The target is the bacillithiol system protein YtxJ from unclassified Planctomycetota.

Target sequence: MTTSREIQLPSDPAAAAAALREASMETDVVVFKKSPICPVSTRAEFEFKTWLKSVPDSETTRFAMIDVIAEKPLARGLTAELGIDHQSPQALWFSGGEMSWHDSHGALTRDRFAAGAGA

Starting binder sequence: SREAFARFVERMLREMARRNPRAFKRFLELYKDDQNLPPDASDEEVMQAYIKNMERLFDLLAAGQ

Predicted complex (target, then binder):
Amino acid sequence: MTTSREIQLPSDPAAAAAALREASMETDVVVFKKSPICPVSTRAEFEFKTWLKSVPDSETTRFAMIDVIAEKPLARGLTAELGIDHQSPQALWFSGGEMSWHDSHGALTRDRFAAGAGA
Amino acid sequence: SREAFARFVERMLREMARRNPRAFKRFLELYKDDQNLPPDASDEEVMQAYIKNMERLFDLLAAGQ
Repeated sequence: MTTSREIQLPSDPAAAAAALREASMETDVVVFKKSPICPVSTRAEFEFKTWLKSVPDSETTRFAMIDVIAEKPLARGLTAELGIDHQSPQALWFSGGEMSWHDSHGALTRDRFAAGAGA
Repeated sequence: SREAFARFVERMLREMARRNPRAFKRFLELYKDDQNLPPDASDEEVMQAYIKNMERLFDLLAAGQ
């Protein structure tokens, strides 16, 4: 089910932020926060998964998924730990031990993900 | 068109509200929290916010297609 590039986050928000920063020292990590009740999230998730399928096997970027309804404490606590507002849908890109960018809603396109940390 | 789509969505939402008002109220409360809408937003205000989000989706699909 889960690809080798998917990582699982701790449910504790501070631990999740630490895990993301640490993991991003090895490879970039993108977190995709999705909402099952937000229509824009469905489109953004399609874009994200389309990008994931398009990357070559040599691609080392890893990812994590958060359901903002089912995992609300993690979804809200993680963005609080990072000092940013919660959005739904939302993507967080980590590189070199820090969050490189975050964006939400219509900005979440396959081209945005393909640009990686350097957008 | 966007306007016709929005009217369709509104008709659907109002029909759902009539058929199952308790479930619809729970949906609006969940959506209000999910989207960080003001806690004191009325049901009508939350419903209109959802419709605007659907209009945004319509625009995104039109631009991306």

All structures and binding effects described here come from prediction rather than measurement.

## Variant 1: L57F

The binder with L57F is predicted to underperform the starting design. The mutation replaces a leucine in the binder's helix 3 with a larger aromatic side chain. Neither version can be placed reliably on the target, so there are no contacts to explain the decline. The starting design is kept.

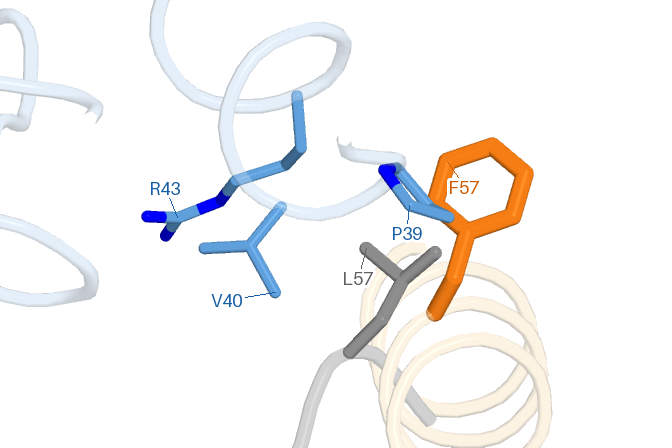
L57F near target P39, V40 and R43, with the old side chain in gray, the new one in orange and target residues in blue. Here and below, any dashes link polar atoms that lie close in one sampled model; the text follows the consensus of the predictions, so the two can differ.

## Variant 2: L30Q and D34K

The variant with L30Q and D34K is modelled as a worse binder than the starting design. Both mutations lie in helix 2, where one makes a hydrophobic side chain polar and the other reverses a negative charge. The binding mode remains uncertain, leaving the cause open, and neither mutation is kept.

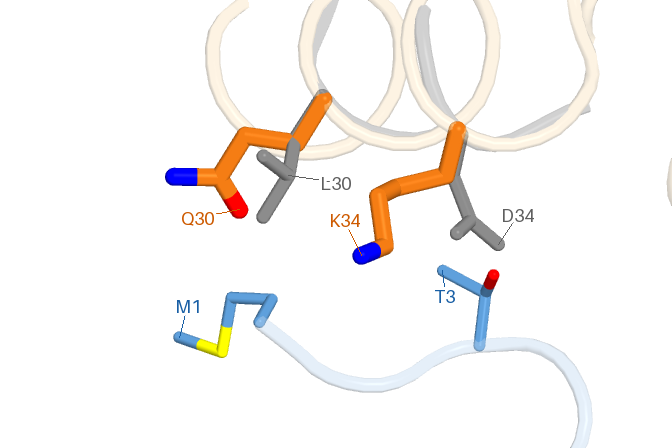
L30Q and D34K, with the old binder overlaid on the new pose and target M1 and T3 drawn.

## Variant 3: N36Q

Carrying N36Q, the binder is predicted to interact with the target more strongly than the starting design does. It also settles into a credible pose, which it lacked with asparagine. Q36, in the loop after helix 2, rests against target H86 and hydrogen bonds to its backbone. Glutamine has the same amide as asparagine on a side chain one carbon longer, and that reach plausibly makes the bond possible. This becomes the best design so far.

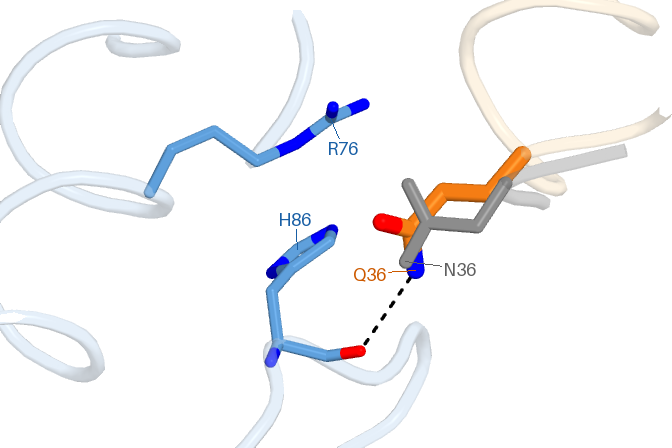
N36Q with target R76 and H86.

## Variant 4: D33E and M54F

Consider D33E with M54F, a pair that worsens predicted binding. In the best design so far, D33 in helix 2 forms salt bridges with target K72 and R76, and its backbone hydrogen bonds to R76. M54 in helix 3 lies against target P39. The variant has no dependable pose. A longer acid could misalign the charged contacts, or a rigid ring could crowd the proline, but the two effects cannot be separated. Both mutations are dropped.

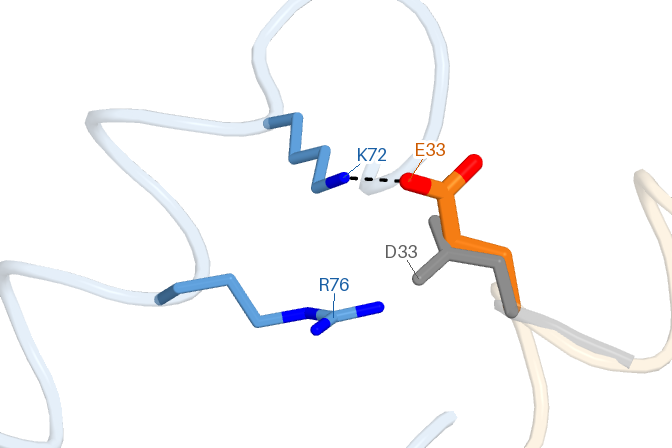
D33E with target K72 and R76.

## Variant 5: Y31M and Q65W

The binder with Y31M and Q65W falls far short of the best design so far in predicted binding. Before the change, Y31 in helix 2 sits against target I37, and the backbone of the C-terminal Q65 hydrogen bonds to target R43. Afterward, the binder cannot be positioned with confidence. Methionine may be a poor substitute for tyrosine's broad, flat surface, or tryptophan may be too bulky at the terminus. Neither is carried forward.

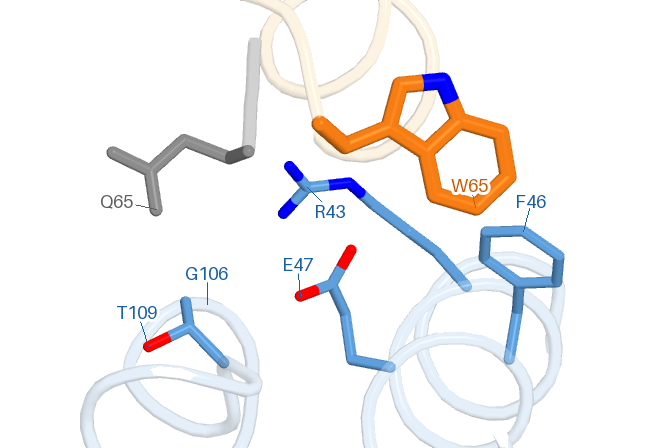
Q65W with target R43, F46, E47, G106 and T109.

## Variant 6: N53D and L60F

The variant with N53D and L60F, both in helix 3, is computed to be a far better binder than the best design so far. Position 53 touches target P39 and V40 as either asparagine or aspartate. Position 60 changes partners: leucine met target G106, whereas phenylalanine lies against target R43, F46 and E47. An aromatic ring suits this patch, which offers another ring and the hydrocarbon stems of long charged side chains.

Helix 2 gains contacts too, with binder Y31 reaching target C38 and P39, and binder Q35 reaching C38. F60 offers the more visible explanation, but the new charge at 53 may also contribute. Both mutations are kept.

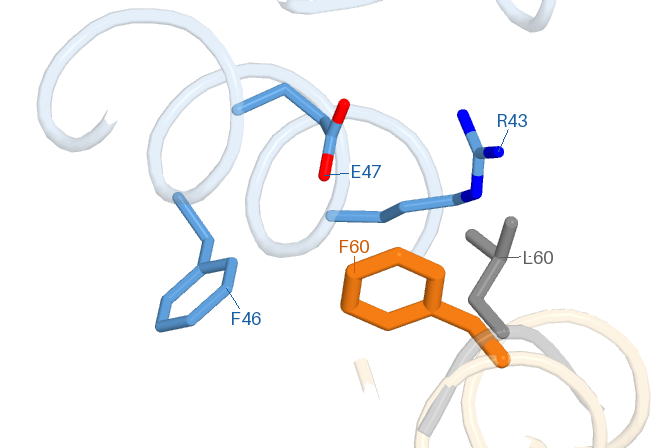
L60F with target R43, F46 and E47, with the old binder overlaid on the new pose.

## Variant 7: M54P

Carrying M54P, the binder has a much weaker predicted interaction than the best design so far. Methionine supplied a flexible hydrophobic contact with target P39, while the proline variant has no trustworthy pose. Proline lacks the backbone NH needed for helical hydrogen bonding, so it probably distorts helix 3 as well as giving up that contact. M54 stays.

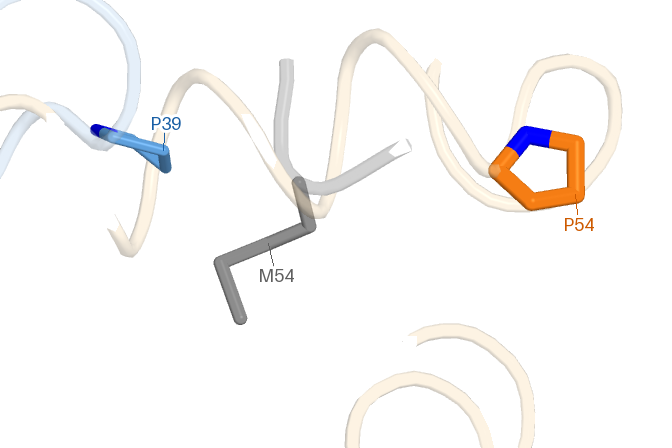
M54P with target P39, with the variant overlaid on the earlier design's pose.

## Variant 8: L30F and D33W

Consider L30F with D33W, which together sharply reduce predicted binding. Binder L30 had nestled against target I37 and I69, and D33 had paired with target K72 and R76. With large aromatic residues at both sites, the binding mode is no longer well defined. Tryptophan cannot form salt bridges, making their loss a likely cause, though phenylalanine may also fit poorly against the isoleucines. Both are discarded.

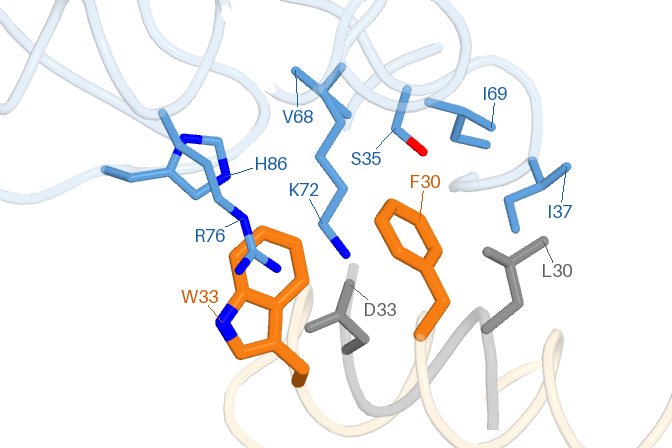
L30F and D33W with target S35, I37, V68, I69, K72, R76 and H86.

## Variant 9: L57Y and Q65S

The binder with L57Y and Q65S is predicted to underperform the best design so far by a wide margin. L57 contacts target P39, T42 and R43, and tyrosine keeps P39 and T42 but loses R43. Q65 only grazed target F46 and R110, and serine makes no lasting contact. Binder Y31 also loses target C38 and P39, suggesting that the larger ring at 57 shifts how the binder sits, although a role for Q65S cannot be excluded. Neither is kept.

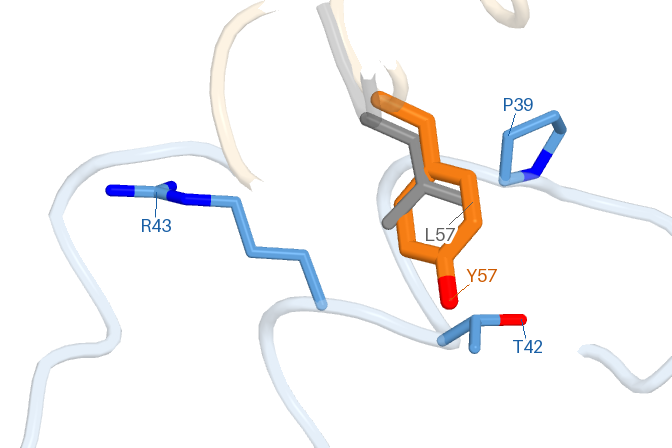
L57Y with target P39, T42 and R43.

## Variant 10: Q35E and Q36R

The variant with Q35E and Q36R is modelled as a much worse binder than the best design so far. Q35, at the end of helix 2, touches target C38 and hydrogen bonds to the backbone of target S88, while Q36 bonds to the backbone of target H86. The variant yields no reliable pose. A neutral amide can both donate and accept hydrogen bonds, whereas glutamate only accepts and arginine is a longer, charged donor. Either could be a mismatch for this target loop, and both glutamines stay.

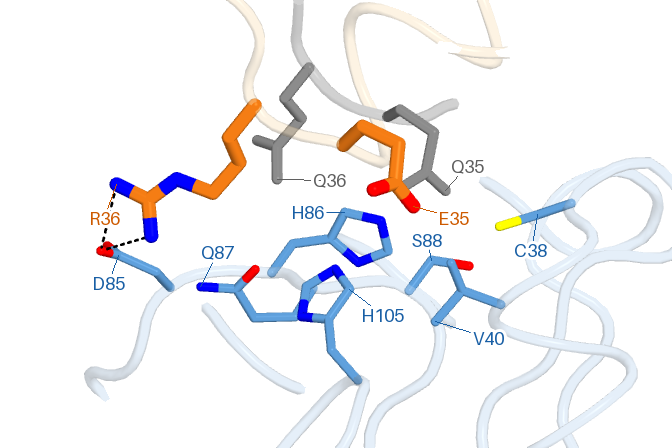
Q35E and Q36R with target C38, V40, D85, H86, Q87, S88 and H105.

## Variant 11: N20D and L30A

Carrying N20D and L30A, the binder is expected to hold the target more weakly than the best design so far does. Position 20, in a binder loop, has no consistent target contact in either form. At 30, leucine covered target I37 and I69, but alanine only brushes I37. Binder Y31 again loses target C38 and P39. Reduced hydrophobic packing is the likelier cause, though an indirect effect of N20D is possible. The pair is dropped.

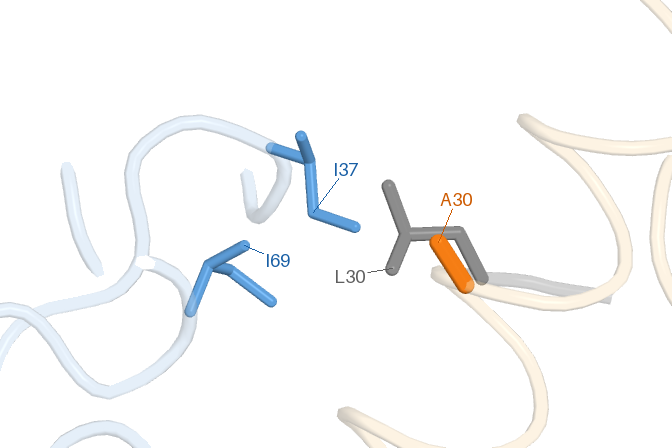
L30A with target I37 and I69.

## Variant 12: Y50I and F60L

Consider Y50I with F60L, a combination that greatly weakens predicted binding. It removes aromatic rings from both ends of the contact face of helix 3: Y50 lay against target P39, and F60 against target R43, F46 and E47. The resulting pose is uncertain. An earlier design had a credible pose with L60, so Y50I may share the responsibility, perhaps because proline sits well against an aromatic face. Both rings are retained.

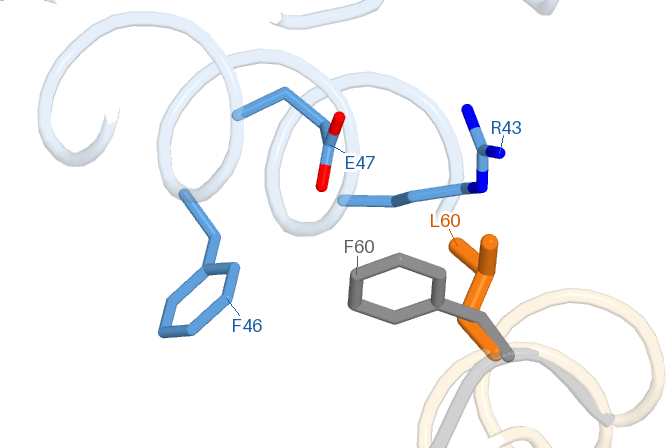
F60L with target R43, F46 and E47, with the variant overlaid on the earlier design's pose.

## Variant 13: R56V and G64Q

The binder with R56V and G64Q is predicted to outbind the best design so far. Neither original helix 3 residue made a persistent target contact. V56 now rests against target V40, a natural hydrophobic match, while Q64 lightly touches target R110. Removing arginine may also ease repulsion near target R43, and replacing glycine may steady the end of the helix. The contribution of each is unresolved, and both are carried forward.

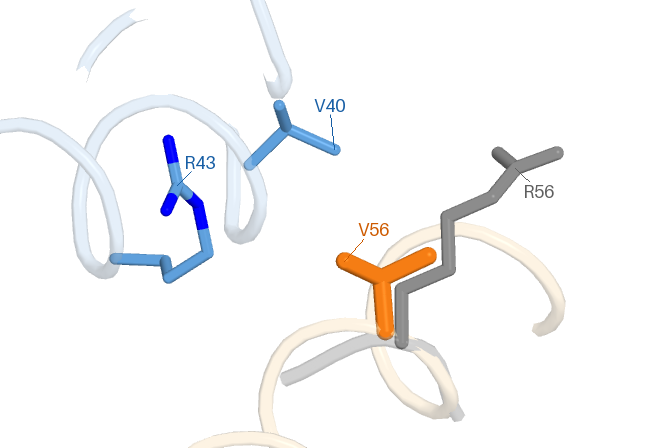
R56V with target V40 and R43.

## Variant 14: D53Q and L57F

The variant with D53Q and L57F is computed to be a far worse binder than the best design so far. The mutated positions keep their target partners, P39 and V40 for 53, and P39, T42 and R43 for 57. Elsewhere, binder D34 gains a hydrogen bond to target S88, but binder Y31 loses target C38 and P39, and binder V56 loses target V40.

The Y31 losses echo the L57Y variant, suggesting that a ring at 57 displaces neighboring contacts. However, the longer, uncharged residue at 53 could also be responsible. Neither is kept.

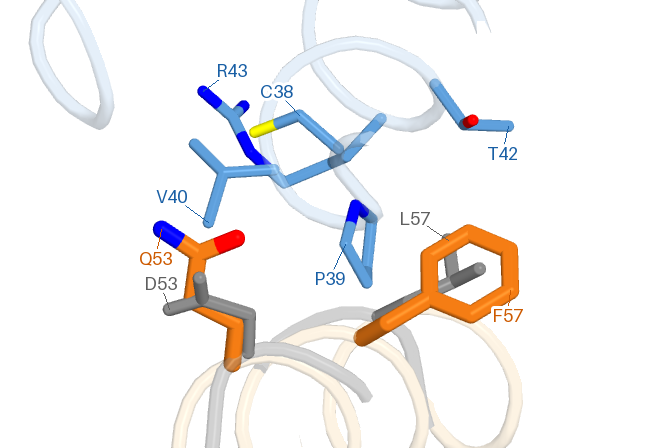
D53Q and L57F with target C38, P39, V40, T42 and R43.

## Variant 15: D33E and D53N

Carrying D33E and D53N, the binder forms a far weaker predicted interaction than the best design so far. E33 preserves the salt bridges with target K72 and R76 but loses the backbone hydrogen bond to R76. N53 still touches target P39 and V40. Binder F27 picks up target I37 and binder Q64 picks up target F46, while binder Q36 loses its bond to target H86 and binder V56 loses target V40.

The longer acid may shift helix 2 and the following loop, and the charge at 53 may matter in a way the contacts do not show. Both aspartates stay.

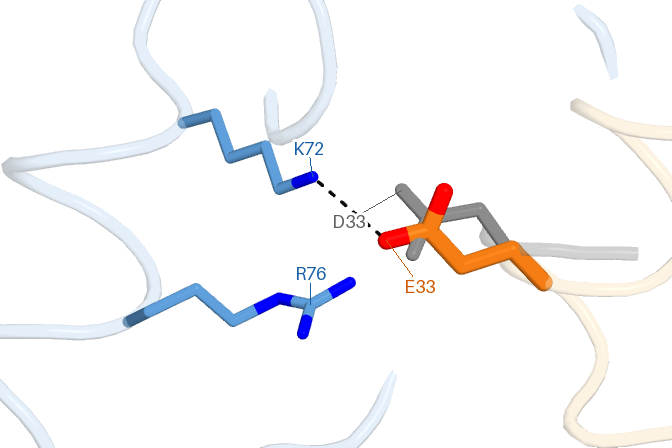
D33E with target K72 and R76.

## Variant 16: D53E and F60A

Consider D53E with F60A, which lowers predicted binding substantially. E53 keeps the negative charge and the contacts with target P39 and V40. A60 still touches target R43 but no longer reaches F46 or E47. Binder D34 gains contact with target I69 and a hydrogen bond to target S88, but binder Y31 loses target C38 and P39, and binder Q35 loses C38. Removal of the ring is the most evident cause, though the longer acid is not tested alone. Both are dropped.

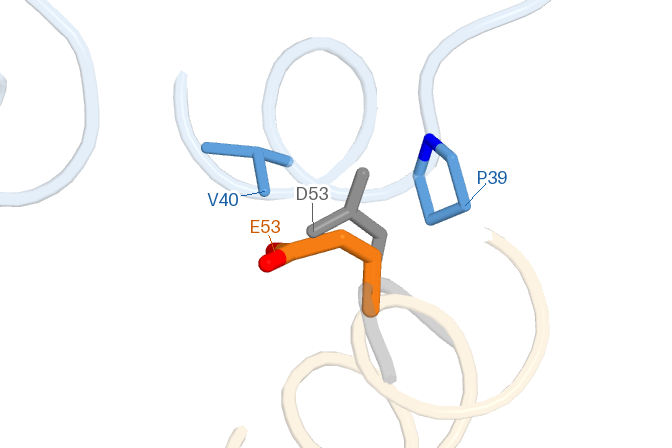
D53E with target P39 and V40.

## The resulting design and the target's preferences

The best design overall is variant 13, which carries N36Q, N53D, R56V, L60F and G64Q. It has a confidently modelled interface and is predicted to bind far better than the starting design.

Final binder sequence: SREAFARFVERMLREMARRNPRAFKRFLELYKDDQQLPPDASDEEVMQAYIKDMEVLFDFLAAQQ

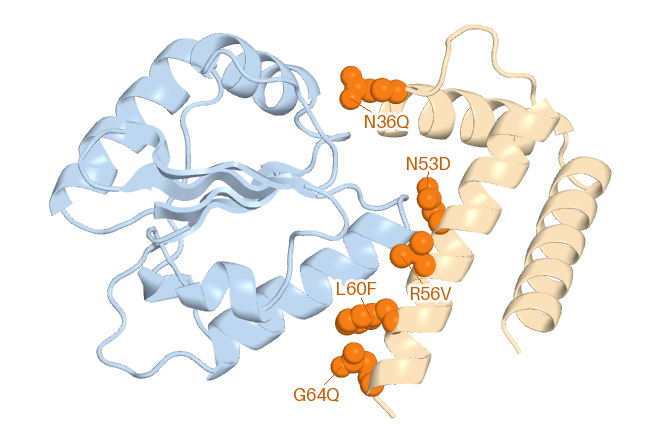
The final complex, with the target in pale blue, the binder in pale orange and side chains that differ from the start as orange spheres.

The predictions favor hydrophobic coverage of the target's I37 to V40 stretch. In the binder's helix 2, leucine at 30 meets target I37 and I69, and tyrosine at 31 spans I37, C38 and P39. In helix 3, Y50, M54 and L57 gather around target P39, a compact valine at 56 meets V40, and an aromatic residue at 60 covers R43, F46 and E47. Aspartate is the favored residue at 53, beside target P39 and V40, although its contacts do not explain why.

On the polar side, the predictions favor a short acid at binder position 33 for target K72 and R76. Neutral glutamines at 35 and 36 suit the backbone of target S88 and H86, and binder D34 adds a hydrogen bond to target S35.

The changes to avoid are proline at 54, aromatic rings at 57, smaller side chains at 30 or 60, longer or bulkier ones at 33, and charges at 35 and 36. Only N36Q, M54P and L57F were tried alone, the last without a reliable pose, so the other preferences are inferences from paired mutations.